A minibinder against Tolumonas CheW, edit by edit

The starting design was a helical minibinder of 80 residues, modelled with its second and third helices lying against the chemotaxis protein CheW from Tolumonas.

Target sequence: MLDVVSCHLPEIKKKEFPLDSSALSLFVFRLDDHLYALPLAAVERVTRAAAVTPVAHSASILQGVINVQGDLLPVINTRRMLSLPERELDIDDVFILIRNDQQRLVMIADAVHQVITTEASRIVPADHILSHNSPWQGLLVLDDGMVLIQDLAACMREFDEQIQTMPSKESLPHG

Starting binder sequence: MEREYQKYRRRFVKLARENGEFALQFVGLLVNLIRLLIDPGEATERLFRRVFNFLMEVFGVKDPRFRRIFEEFIREFRQN

The two are predicted to dock like this:
Amino acid sequence: MLDVVSCHLPEIKKKEFPLDSSALSLFVFRLDDHLYALPLAAVERVTRAAAVTPVAHSASILQGVINVQGDLLPVINTRRMLSLPERELDIDDVFILIRNDQQRLVMIADAVHQVITTEASRIVPADHILSHNSPWQGLLVLDDGMVLIQDLAACMREFDEQIQTMPSKESLPHG
Amino acid sequence: MEREYQKYRRRFVKLARENGEFALQFVGLLVNLIRLLIDPGEATERLFRRVFNFLMEVFGVKDPRFRRIFEEFIREFRQN
């Protein structure tokens, strides 16, 4: 009887998360003063930056290509993809080699920060109804910082669309 | 808290539509954070301020009306 009054408040205040939350491993990297992440499962390799061969009439987010053991892989200008201030490639930058079932590509970051394992329920999801084309999956709040998580699938679809509509029709490596 | 959430969500969204796509991305992350403010207290308020300031910086949102709405929400949140 008296507990009935409190049930209303806990119902509003309480966000029930599933007991069996999937563990999620995130590869965290830094651009300028901010931390970003993508799914660890998508990361094939991380290497030091190397010279990137420019490609004429390329997609707006394409930095160029690099040769990885005989395969030419597209190098994405991560700052341009995320609409961040651009700067020239630095020898201290890192290349993050990413793959899925269909393609391989390289992203550029200032540094590797950390691999984090967390529960998906701890991510504050982005509201994609408000921004249909948002490149963000959500936000993870840490004790010492905040991590903005890319929607990598959305980003790779955008890259594929740009490649298919390029005026030059020059082929790019598949990965 | 659902009624208050919807009130502030509508106000943030309306302002974001006036400010463009980056403001919509900013608000898209912010509104779900607001929804998770269930347990009032200084630690929760401090966290929300950290997230608000971080998102404004990342998305480059400058319109001071966003902060005025945020401060109004915080004030009302304290009263409940």

All the complexes described here were computed, so structures and binding outcomes alike are predictions rather than measurements.

Binder helix 2 followed a long target loop. Its E21 and Q25 hydrogen bonded to target S131 and W136, G28 and N32 bonded to the loop's backbone, L29 lay against target A126 and G138, and L36 met target V124. Off to one side, binder F22 rested on target S83. Helix 3 covered the neighbouring strands, with F54 against target H34, L139 and M146, and F59 against target W136 and L148. From helix 1, R9 formed a salt bridge with target D127 and V13 touched target L130. Each trial made one edit to the working design, meaning the best design up to that point, and was judged against it.

1. With L24V, predicted recognition of the target continued essentially unaltered. The leucine, on binder helix 2, had only grazed target L130 and S131. Valine settled against L130, and binder L29 picked up contacts with target W136 and L148. A smaller hydrophobic side chain seemed acceptable here, but the added packing brought no clear advantage, and the working design kept L24.

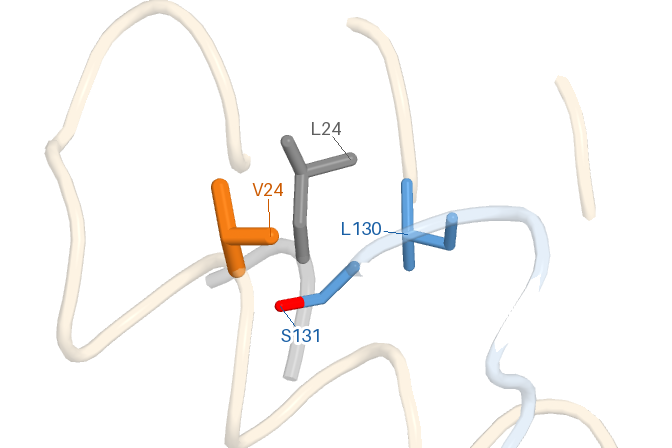
The L24V edit beside target L130 and S131, with the old side chain in gray, the new one in orange and target residues in blue. In every panel, a dashed line is a polar contact in that particular model; a bond that most other predictions lack is treated as absent in the text.

2. P40K gave what was predicted to be a far better binder. The proline, at the end of helix 2, had made no lasting contact with the target, and lysine only brushed target S121. Elsewhere, binder Q25 gained a contact with target S134, while binder G28 lost its backbone hydrogen bond to target D127. These small exchanges hardly explained so large a gain. Proline restricts the backbone and has no amide hydrogen to donate, so its removal may have let the helix end sit more comfortably. The edit was carried forward.

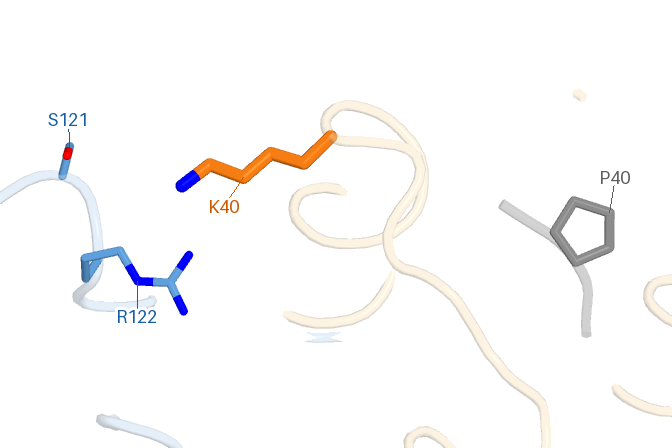
P40K near target S121 and R122, with the old binder laid onto the new pose.

3. F22R was expected to strengthen the complex. Phenylalanine at this helix 2 position had simply leaned on target S83. Arginine preserved that contact and added hydrogen bonds to the backbone of target L82 and S83. Backbone carbonyls offer partners to a polar side chain that a phenyl ring cannot satisfy, which plausibly made arginine the better match for this patch. R22 joined the working design.

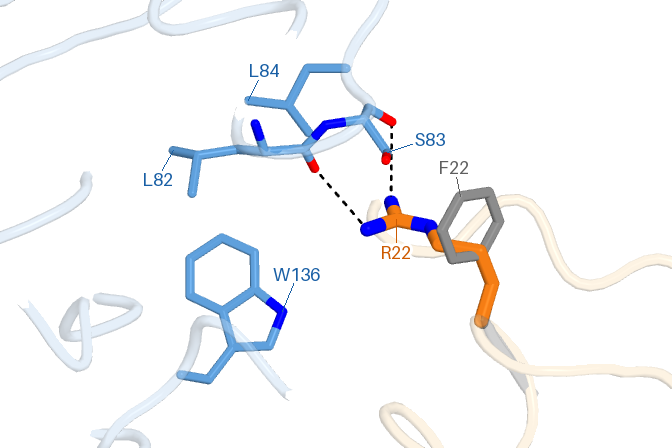
F22R with target L82, S83, L84 and W136.

4. When F59Y was made, modelled recognition of the target deteriorated sharply. The phenylalanine on helix 3 had packed against target W136 and L148, whereas the tyrosine variant could not be placed reliably, leaving no new contacts to interpret. Tyrosine differs only by a hydroxyl, so a reasonable inference was that this hydrophobic site had little tolerance for the extra bulk or polarity. F59 stayed.

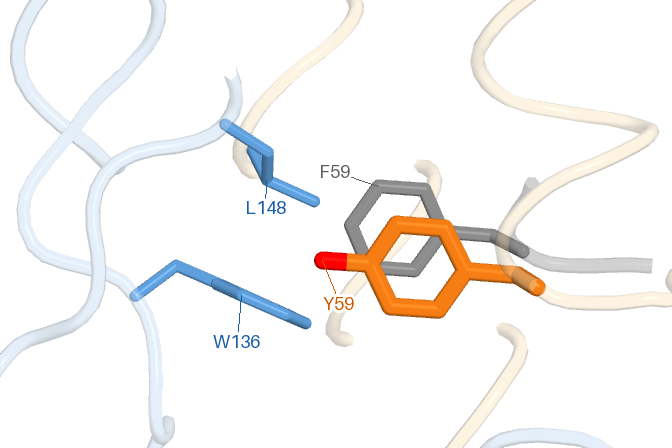
F59Y beside target W136 and L148.

5. K40L produced a weaker predicted binder. Neither lysine nor leucine held a steady contact with the target in this comparison, so the contacts offered no explanation. A charged, flexible side chain may simply have suited this apparently exposed helix end better than a hydrophobic one. The result suggested that the choice of residue mattered here beyond the removal of proline, and K40 was retained.

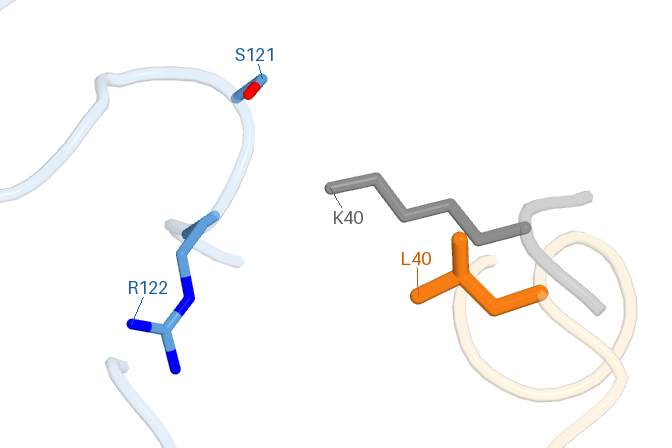
K40L near target S121 and R122.

6. F26A was predicted to make the complex stronger. Although it lay on helix 2, this position made no persistent target contact with either side chain, and the only change elsewhere was the loss of a contact between binder V58 and target L148. The benefit was therefore probably indirect. Removing a bulky ring might have eased the packing of the binder's own helices, though the interface contacts could not establish that. A26 was carried forward.

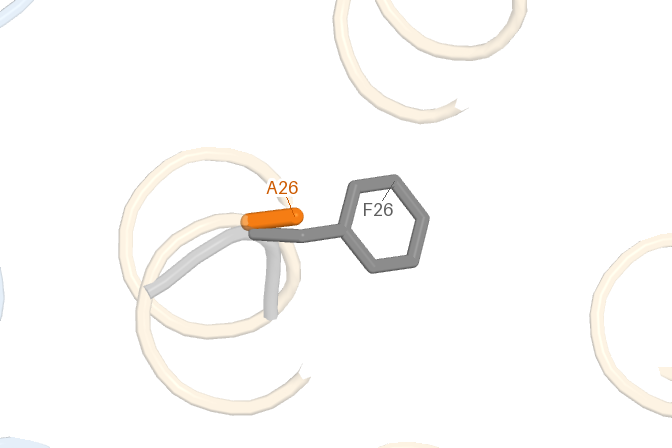
F26A on the binder, with no target residue near enough to be drawn.

7. Once L24G was introduced, predicted recognition deteriorated. Glycine skimmed target L130 much as leucine had, and binder V27 even gained a contact with that residue, so lost target contact was not the obvious cause. Since valine had been tolerated, the likelier problem was glycine itself, which has no side chain to pack and tends to destabilize a helix. The working design again kept L24.

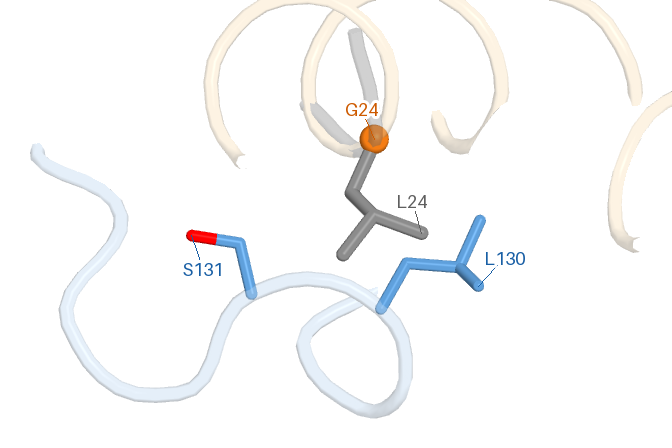
L24G beside target L130 and S131.

8. Q25E was probably a neutral change, by the predictions. The glutamine on helix 2 had both hydrogen bonded to and packed against target W136. Glutamate did the same and also touched target S134. The two side chains are nearly the same shape and both can accept a hydrogen bond, which seemed to matter more here than charge. Q25 was left in place.

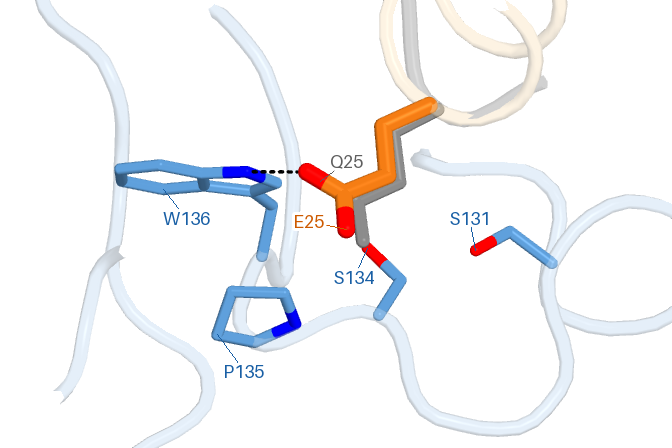
Q25E with target S131, S134, P135 and W136.

9. E21D was expected to leave the strength of the complex about the same. Aspartate is one methylene shorter than glutamate, yet from this helix 2 position it still made the hydrogen bond to target S131. Either carboxylate could apparently reach the loop, and with nothing gained, the working design kept E21.

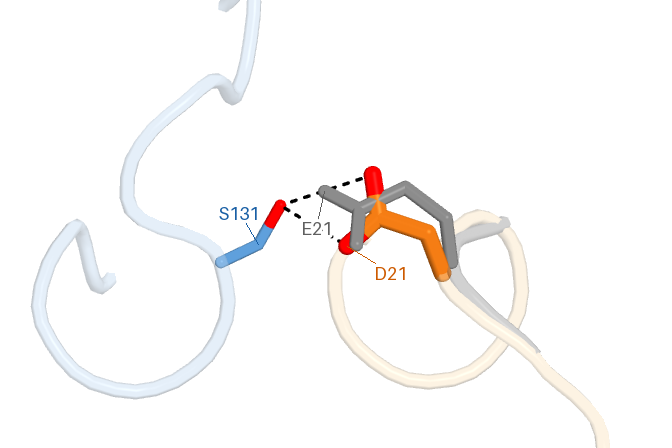
E21D beside target S131, with the old binder laid onto the new pose.

10. With L29E, computed recognition of the target fell steeply. Leucine had reached from the middle of helix 2 onto target A126 and G138, small residues that allow a hydrophobic side chain to approach closely. The glutamate variant yielded no trustworthy binding pose. Most likely a carboxylate in that position would have had to shed its water without finding a compensating partner. The edit was discarded.

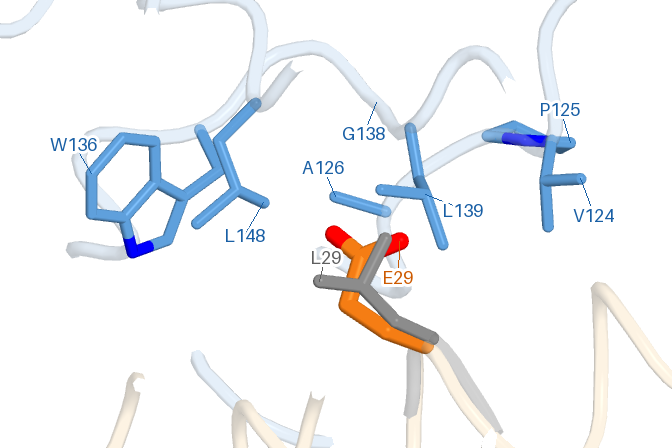
L29E among target residues including A126, W136, G138 and L148, with the variant laid onto the earlier design's pose.

11. V58A came out as roughly neutral for predicted binding. Valine on helix 3 had rested against target H34, and alanine maintained that contact with only a methyl group. The rest of the valine side chain seemed to contribute little, in contrast to the sensitivity of its neighbour, binder F59. V58 remained.

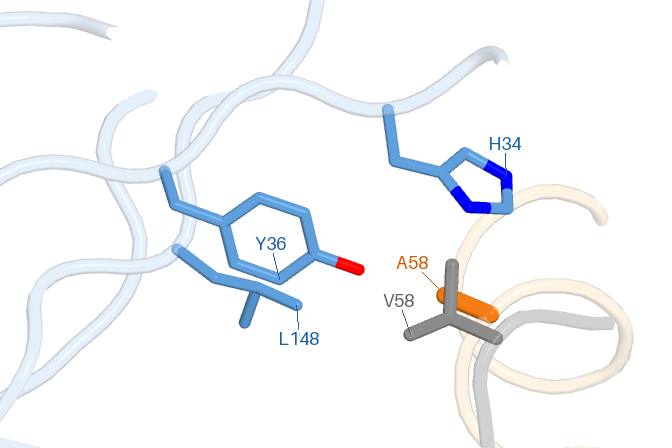
V58A with target H34, Y36 and L148.

12. E57Y was expected to weaken the complex. The glutamate on helix 3 had made only glancing contact with target H34, while tyrosine packed against it, so closer contact accompanied a poorer result. Perhaps an acidic group suited the histidine's surroundings better, or the large ring was awkward to accommodate, but the contacts did not settle the matter. The edit was not kept.

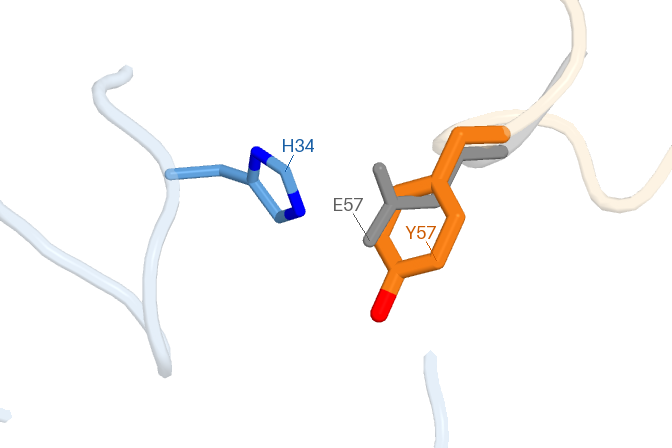
E57Y beside target H34.

13. After R22Q, modelled recognition continued much as before. Arginine had hydrogen bonded to the backbone of target L82 and lain against S83. Glutamine scarcely reached S83, while binder Q25 gained a contact with target S134. That the hydrogen bond could go without a clear cost qualified the reading of trial 3: the earlier gain may have owed more to replacing phenylalanine with a polar residue than to arginine's particular bonds. R22 stayed.

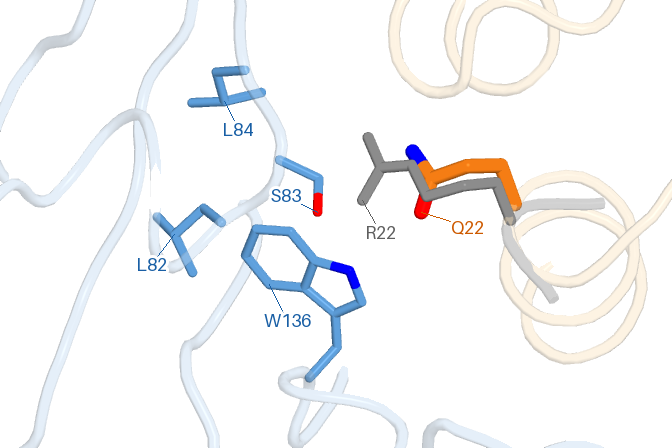
R22Q with target L82, S83, L84 and W136.

14. R9V was predicted to bind about as well as the working design. The edit removed the salt bridge from helix 1 to target D127, and valine found no stable target contact of its own, although binder N32 gained packing against target P125. Salt bridges open to solvent often yield little net energy, which may have been the case here. R9 was kept.

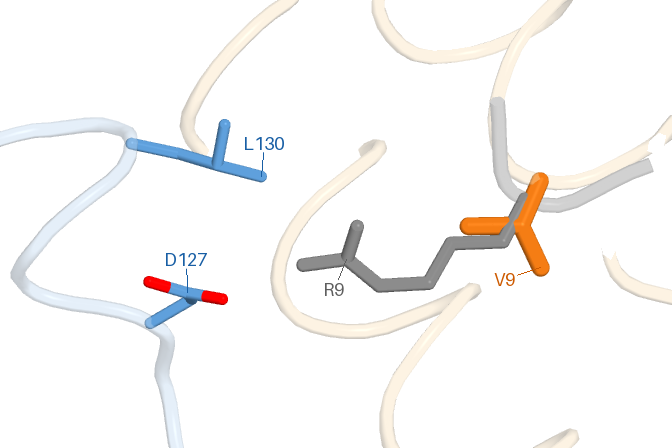
R9V near target D127 and L130.

15. E57D was expected to leave binding essentially unchanged. Aspartate formed a hydrogen bond to target H34, which glutamate had only brushed, but the new bond brought no evident benefit. Taken with the tyrosine result, this suggested that the position accepted either acidic side chain more readily than a large aromatic one. The working design retained E57.

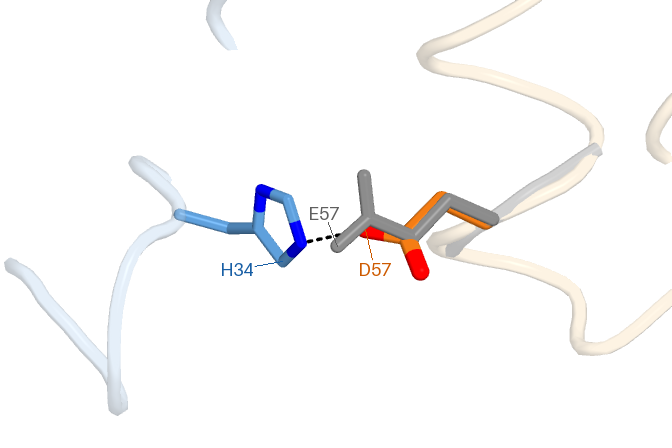
E57D beside target H34.

16. When L33A was made, predicted recognition of the target improved. Alanine on helix 2 still packed against target V124, as leucine had. The gains appeared elsewhere: binder E21 packed against target S131, binder K40 against target S121, and E42, in the binder loop after helix 2, formed a salt bridge with target R122. The smaller side chain plausibly let the helix settle closer and brought these other residues within reach. A33 was carried forward.

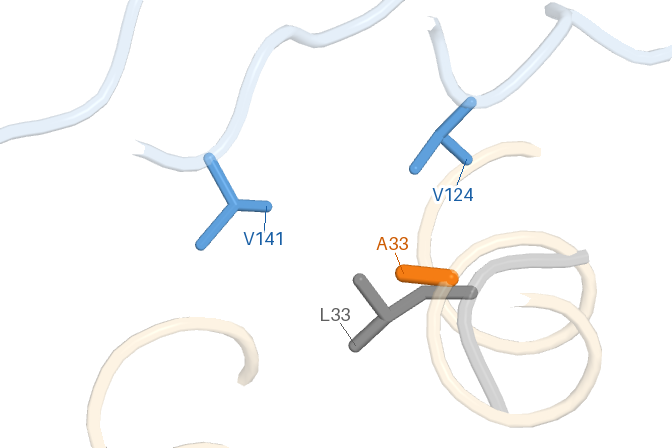
L33A with target V124 and V141.

17. F59Y, tried on the updated working design, gave a far worse predicted binder. This time the contacts could be read. Tyrosine packed against target W136 and hydrogen bonded to it, but lacked phenylalanine's contact with target L148. Binder Q25 lost both its hydrogen bond and its packing with W136, and binder E21 lost its packing against target S131. The hydroxyl appeared to compete with Q25 for the tryptophan, gaining a bond at the expense of the surrounding interface. F59 was retained.

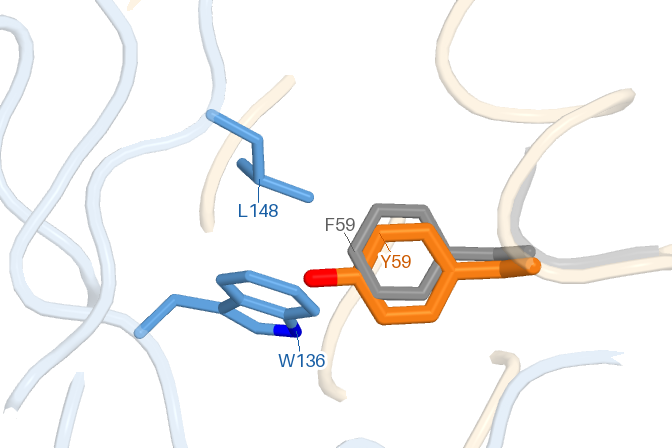
F59Y with target W136 and L148.

The best design overall was the one from trial 16, carrying P40K, F22R, F26A and L33A. It was predicted to bind far better than the starting design, and its interface was modelled with confidence.

Final binder sequence: MEREYQKYRRRFVKLARENGERALQAVGLLVNAIRLLIDKGEATERLFRRVFNFLMEVFGVKDPRFRRIFEEFIREFRQN

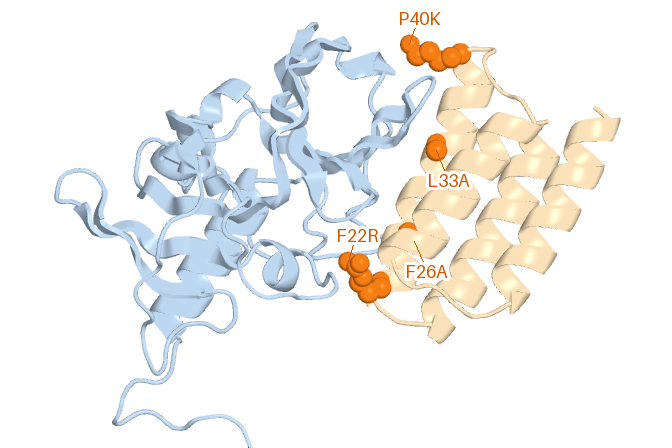
The whole final complex, with the target in pale blue, the binder in pale orange and the side chains that differ from the start as orange spheres.

For this face of CheW, the predictions favored a hydrophobic centre, with binder L29 against target A126 and G138 and binder F59 against target W136 and L148. Binder L47, V51 and F54 extended that packing over the target strands around L139, V141 and M146, while binder N32 and R50 bonded to the target backbone, though none of these was tested by an edit. Around the centre, the models favored polar residues and allowed some latitude: glutamate or aspartate at binder positions 21 and 57, arginine or glutamine at 22, and glutamine or glutamate at 25. They preferred alanine to the larger starting residues at 26 and 33, and lysine to proline or leucine at 40. What they disfavored most was a carboxylate at 29 or an added hydroxyl at 59, followed by glycine at 24, leucine at 40 and aromatic rings at 22, 26 and 57.